# An antibody Fv against a Thalassoglobus ThiS family protein

The starting design was an antibody Fv, a paired VH and VL, set against a ThiS family protein from Thalassoglobus. All structures and binding outcomes here were computed, and none was measured in an experiment.

Target sequence: MPQIKVEFFGVPRLKAKVPFTHVEAGNVTEMLNALVREVPEFTQACVDEGQLSSECLLSINGVQFTRDVSTPLREGDEVLILSADVGG

Starting design: VH: DVQLVESGGGLVQPGGSLRLSCTVSGISISDYSMTWVRQAPGKGLEYIGYISSIDRTNYADSVKGRFTISKDTSKNTVYLQMNSLRAEDTAVYYCARKDYDSLGLDLWGQGTLVTVSS VL: DIQMTQSPSTLSASVGDRVTITCQSSQNIYSGSLLSWYQQKPGKAPKLLIYWASRLQSGVPSRFSGSGSGTEFTLTISSLQPDDFATYYCAGLDAGMRTTFGQGTKLEIK

Numbering runs sequentially along each chain rather than following an antibody scheme. Binder residues carry the label VH or VL, and unlabelled residues belong to the target.

VH lay across the strand bearing Glu7 and Phe9. VH Ile54 rested on Lys5, Glu7, Phe20 and Glu78, and VH Arg56 formed a salt bridge with Glu78. VH Tyr100 leaned on helical Arg13 and made a backbone hydrogen bond with Gly10, while VH Leu103 and VL Met97 met Phe9. VL Tyr30, VL Leu34 and VL Ala95 gathered around Phe65, and VL Arg55 paired with Asp85.

## The Asp85 loop and the surface around Phe9

Design 1 made the substitution VL p.Trp52Tyr, which produced tighter predicted binding. The tryptophan in CDR-L2 had only grazed Ser83 and Asp85, whereas the tyrosine settled against Asp85. The smaller ring may have fitted this loop better, although VH Ser53 lost a hydrogen bond to Glu7. The substitution was carried forward.

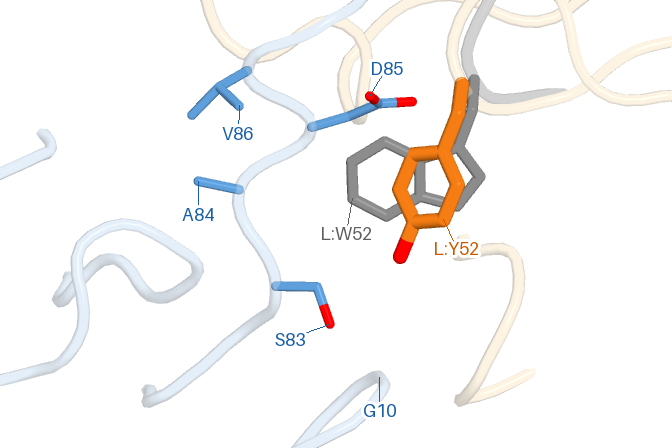
VL p.Trp52Tyr near Ser83, Ala84 and Asp85, with the old side chain gray, the new one orange and target residues blue. The close-ups each come from a single predicted structure, whose polar contacts are dashed; the text counts only contacts that most of the models share.

Design 2, VH p.Tyr100Val, was predicted to be a far worse binder than the best design so far. Valine kept the Gly10 backbone bond and still touched Arg13, but the pose shifted and VH Ile54 left Glu78. A short, branched side chain probably could not replace the broad face that an aromatic ring offers arginine.

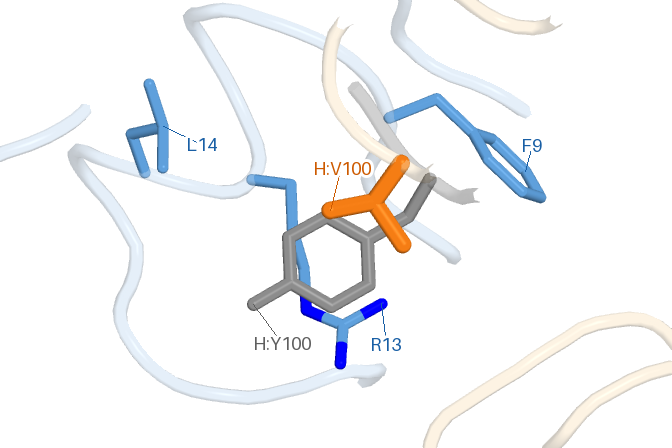
VH p.Tyr100Val beside Phe9, Arg13 and Leu14.

Design 3 combined VH p.Ser33Trp + p.Leu103Tyr with VL p.Gly32Asn, and its predicted affinity rose above that of the best design so far. VH Ser33 had made no lasting contact, but tryptophan covered Glu7, Phe9 and Leu80 and hydrogen-bonded to Glu7. VH Tyr103 extended the leucine's Phe9 contact to Gly10 and Leu82 and bonded to the Ser83 backbone. VL Asn32 reached Asp85, which glycine had not. Burying the hydrophobic strand surface under larger rings plausibly helped, though no substitution was isolated. All three were kept.

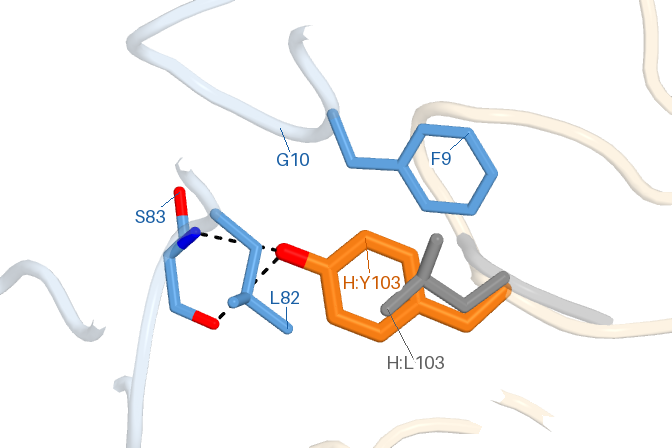
VH p.Leu103Tyr among Phe9, Gly10, Leu82 and Ser83.

## The Phe65 patch and the Glu7 strand

In design 4, VL p.Leu34Ile rendered the binder less sticky toward the target in the prediction. Both isomers touched Phe65, but with isoleucine VL Ser31 left Ala84, VL Ser33 lost its bond to the Ser83 backbone, and VL Ala95 left Val63. Branching nearer the backbone may have disturbed CDR-L1, so leucine stayed.

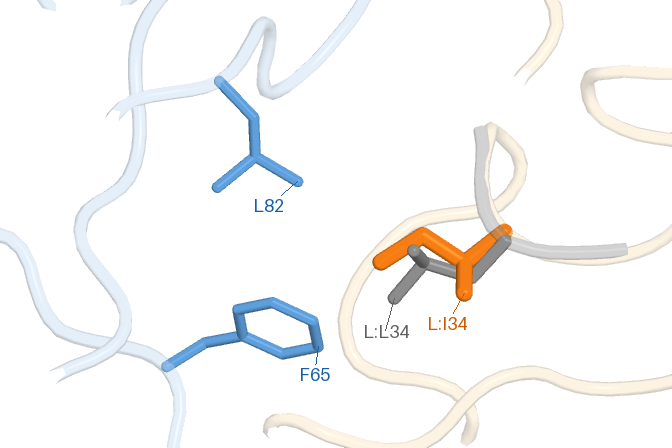
VL p.Leu34Ile next to Phe65 and Leu82.

Design 5 carried VH p.Trp33Ser + p.Ile54Val + p.Tyr100Asp and VL p.Met97Phe, and its modelled complex was far looser than that of the best design so far. No reliable pose emerged, leaving no new contacts to interpret. Three of the replaced residues had touched Phe9, and VH Ile54 had covered the adjoining strands, so the center of the interface was probably changed too much at once.

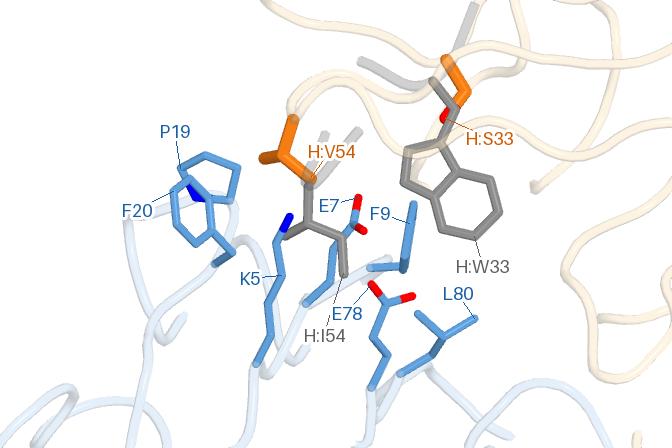
VH p.Ile54Val + p.Trp33Ser with Lys5, Glu7, Phe9, Phe20 and Leu80.

Design 6, with VH p.Asp31Glu + p.Ser52Ala + p.Lys98Glu and VL p.Tyr52Trp, was predicted to bind better. The longer VH Glu31 formed a salt bridge with Arg13, where aspartate had made a backbone hydrogen bond. The restored VL Trp52 lay along Ser83, Ala84 and Asp85, whereas the tyrosine had by then only brushed Ser83. VH Ala52 remained marginal at Glu7, and VH Glu98 touched Phe9 as lysine had. The new charge pair and wider ring contact may have outweighed the hydrogen bonds to Glu7 lost by VH Trp33 and VH Ser53. All four substitutions were carried forward.

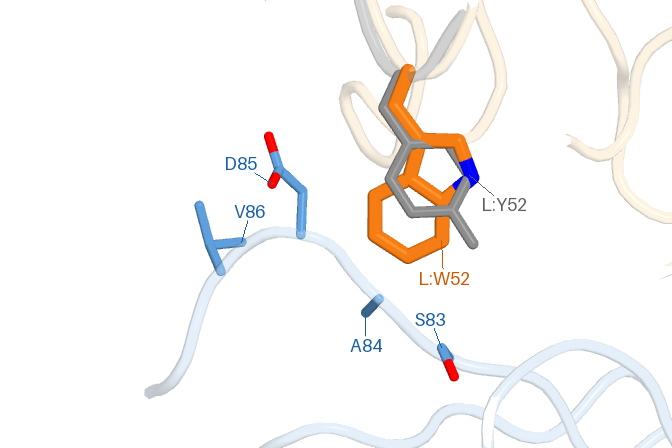
VL p.Tyr52Trp alongside Ser83, Ala84, Asp85 and Val86.

## Arg13 and the CDR-L1 edge

Design 7, VH p.Tyr100Gly, produced much weaker predicted binding. Glycine scarcely reached Phe9 and Gly10, and both the Arg13 contact and the backbone bond disappeared. The VH Glu31 salt bridge went too, suggesting that the ring helped hold this region in place.

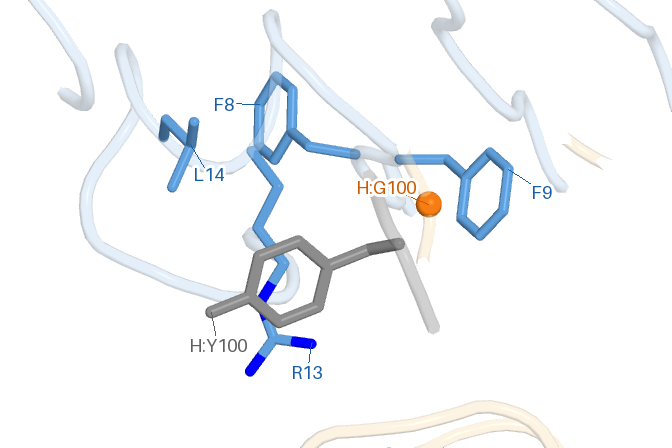
VH p.Tyr100Gly near Phe8, Phe9, Arg13 and Leu14.

Design 8 joined VH p.Ser30Thr + p.Ile54Leu + p.Tyr100Gly to VL p.Ser33Thr and was predicted to be a much poorer binder than the best design so far. VH Thr30 lost a faint touch on Pro19, VH Leu54 traded Lys5 for Pro19, and the VH Arg56 salt bridge to Glu78 broke. VL Thr33 improved on serine's light contacts, bonding to the Ser83 backbone and resting on Ala84 and Asp85. VH Gly100 again abandoned Arg13 and, given design 7, could alone have accounted for the loss.

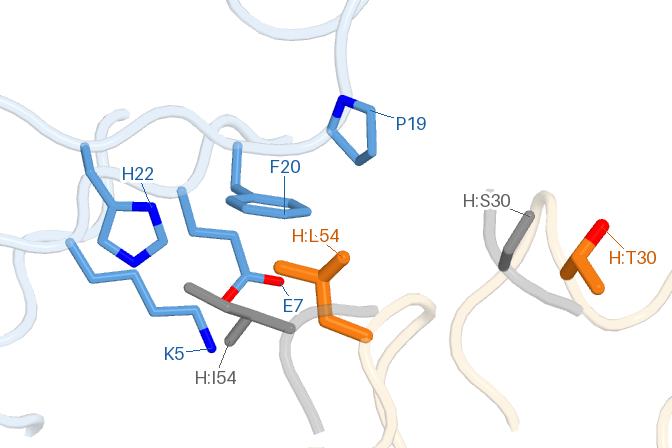
VH p.Ile54Leu + p.Ser30Thr with Lys5, Glu7, Pro19 and Phe20.

Design 9 bore VH p.Tyr100Thr and VL p.Ser31Gly + p.Asn32Lys, and its predicted affinity sank below that of the best design so far. VH Thr100 kept the tyrosine's partners, and VL Lys32 touched Asp85 without forming a salt bridge. VL Gly31, having no hydroxyl, lost serine's bond to the Asp85 backbone. Either that loss or the missing ring could have been responsible.

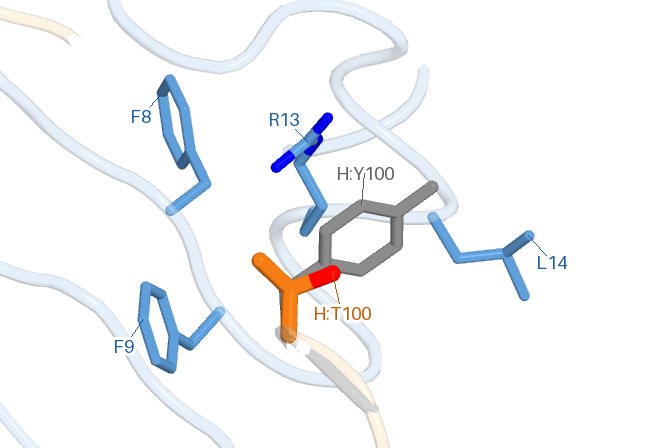
VH p.Tyr100Thr beside Phe8, Phe9, Arg13 and Leu14.

In design 10, VL p.Ser31Asp + p.Ser33Arg + p.Trp52Tyr made the binder far less sticky in the model. VL Asp31 gave up the backbone bond and brought a negative charge near Asp85. VL Arg33 lay against Asp85 without pairing with it, and VL Tyr52 made no persistent contact. Tyrosine had been favored there in design 1, so its value may have depended on its neighbors.

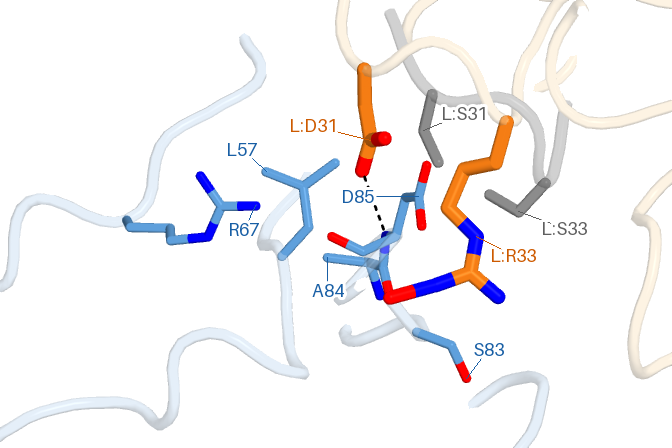
VL p.Ser31Asp + p.Ser33Arg near Leu57, Ser83, Ala84 and Asp85.

## CDR-H1 and its partner loops

With VH p.Glu31Asp + p.Trp33Ser and VL p.Tyr30Phe, design 11 formed a far looser predicted complex. The model found no dependable pose. The substitutions shortened the acid that paired with Arg13, removed the ring over Phe9 and Leu80, and took the hydroxyl from the ring on Leu57 and Phe65. Their separate costs could not be told apart.

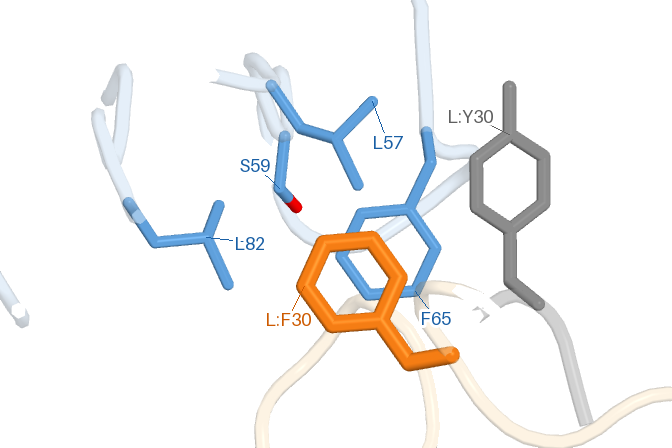
VL p.Tyr30Phe, overlaid on the earlier design's pose, with Leu57, Ser59, Phe65 and Leu82.

Design 12, VH p.Glu31Asp + p.Trp33Ser + p.Ala52Ser with VL p.Asn32Gly, was predicted to bind far worse. VH Asp31 only skimmed Arg13, VH Ser33 hardly reached Phe9, and VL Gly32 left Asp85, while VH Ser52 stayed marginal at Glu7. These shorter residues apparently could not span the gap. Every design that removed VH Trp33 fared badly, though it was never removed alone.

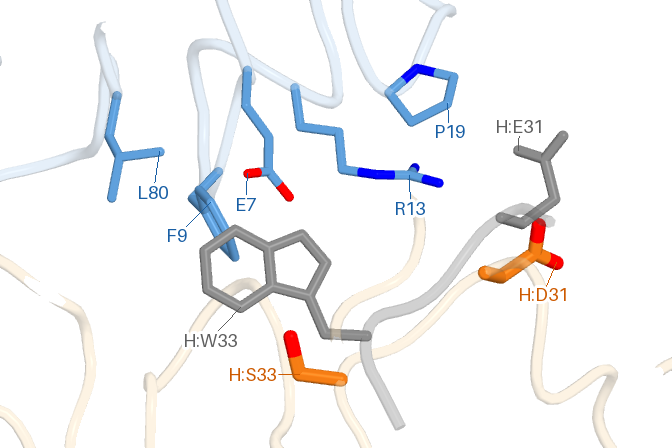
VH p.Trp33Ser + p.Glu31Asp with Glu7, Phe9, Arg13 and Leu80.

## CDR-H3 and the rim of the interface

Design 13, VH p.Asp99Leu, produced weaker predicted binding. Aspartate had only brushed Phe9, and leucine made no lasting contact, so the contacts did not explain the result. An effect on the shape of CDR-H3 was one possibility.

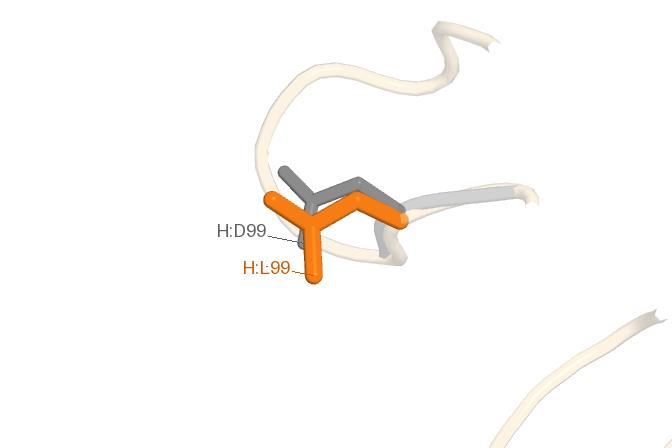
VH p.Asp99Leu, with no target residue close enough to be drawn.

Design 14, VL p.Asn32Val, was predicted to be about as good a binder as the best design so far. Valine rested on Asp85 as asparagine had, suggesting that this contact did not need an amide. Asparagine was retained.

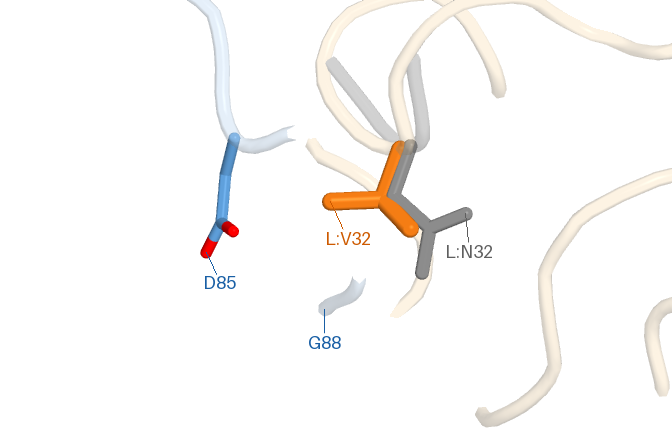
VL p.Asn32Val near Asp85 and Gly88.

Design 15 carried VH p.Ser53Lys and VL p.Ser31Arg + p.Asp94Ser, and its predicted affinity fell far below that of the best design so far. No trustworthy pose was found. VH Ser53 had sat against Pro19 and Phe20, and VL Ser31 had bonded to the Asp85 backbone, so long cationic side chains may have crowded both sites. VL Asp94 had only grazed Phe65.

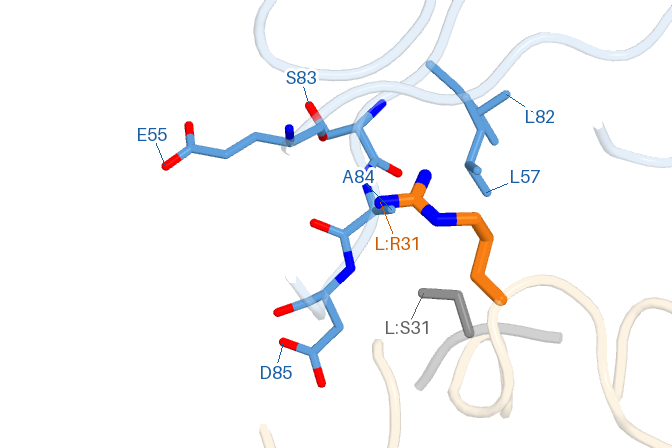
VL p.Ser31Arg, overlaid on the earlier design's pose, with Glu55, Leu57, Ala84 and Asp85.

In design 16, VH p.Ile54Met + p.Tyr100Leu + p.Tyr103Ile left the binder much less sticky in the prediction. VH Met54 moved off Lys5 and Glu7 toward Pro19. VH Leu100 kept Phe9 and Arg13 but lost the Gly10 bond, and VH Ile103 lost Gly10, Leu82 and the Ser83 hydrogen bond. Hydrophobicity alone seemed insufficient to replace the tyrosines.

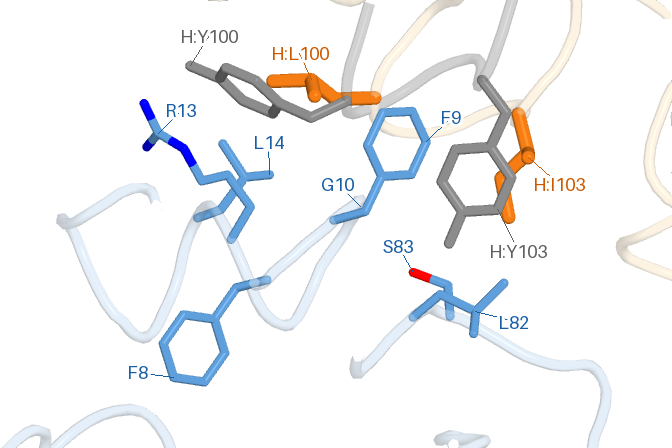
VH p.Tyr100Leu + p.Tyr103Ile around Phe9, Gly10, Arg13, Leu82 and Ser83.

Design 17, VH p.Tyr100Asp, gave a looser modelled complex than the best design so far. Despite its complementary charge, aspartate formed no salt bridge with Arg13 and only skirted that residue, Phe9 and Gly10. The backbone bond was also lost. Ring surface appeared to matter more here than charge.

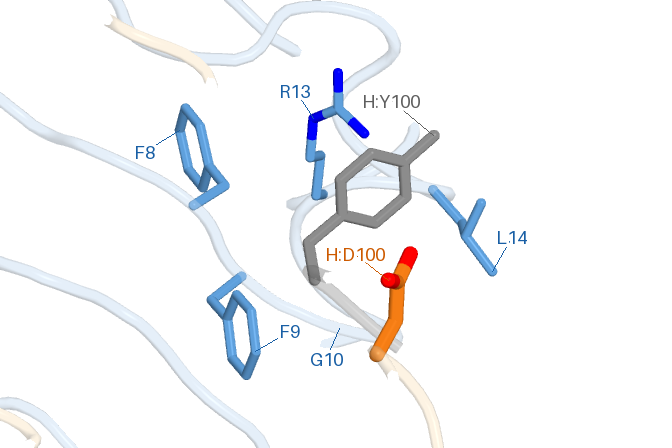
VH p.Tyr100Asp near Phe9, Gly10, Arg13 and Leu14.

## What the target wants from a binder

Design 6 was the best overall, with a confidently modelled interface and far better predicted binding than the start. It differed from the start by VH p.Asp31Glu + p.Ser33Trp + p.Ser52Ala + p.Lys98Glu + p.Leu103Tyr and VL p.Gly32Asn.

Final design: VH: DVQLVESGGGLVQPGGSLRLSCTVSGISISEYWMTWVRQAPGKGLEYIGYIASIDRTNYADSVKGRFTISKDTSKNTVYLQMNSLRAEDTAVYYCAREDYDSYGLDLWGQGTLVTVSS VL: DIQMTQSPSTLSASVGDRVTITCQSSQNIYSNSLLSWYQQKPGKAPKLLIYWASRLQSGVPSRFSGSGSGTEFTLTISSLQPDDFATYYCAGLDAGMRTTFGQGTKLEIK

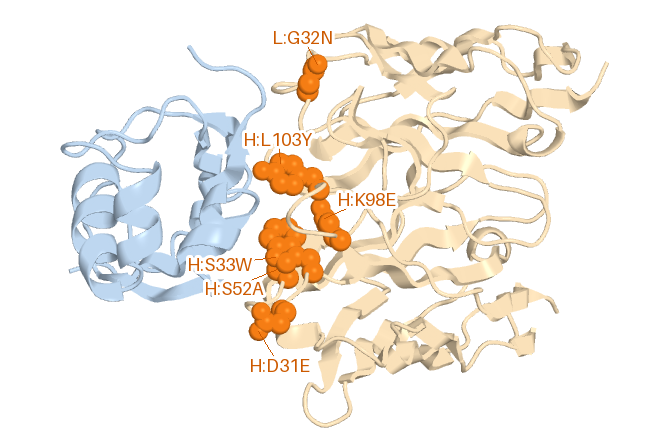
The whole final complex, with the target pale blue, the binder pale orange and side chains that differ from the start as orange spheres.

The predictions favored large aromatic side chains around Phe9: VH Trp33 toward Leu80, VH Tyr103 toward Leu82 and Ser83, and VH Tyr100 against Arg13. The evidence was firmest for VH Tyr100, where every replacement tested alone lowered predicted binding. Around this center, the favored design paired VH Glu31 with Arg13 and VH Arg56 with Glu7 and Glu78, while VH Ile54 covered Lys5 and Phe20 and VL Met97 met Phe9 and Leu80.

At Phe65 it used VL Tyr30 and VL Leu34, with leucine preferred over isoleucine. Along the Asp85 loop it used a small hydrogen-bonding residue, VL Ser31, and an aromatic one at VL position 52, while VL position 32 accepted asparagine or valine. The predictions argued against shrinking the central rings or replacing VH Asp99 with leucine and, less directly, against putting charged side chains in place of the serines at VH position 53 and VL positions 31 and 33.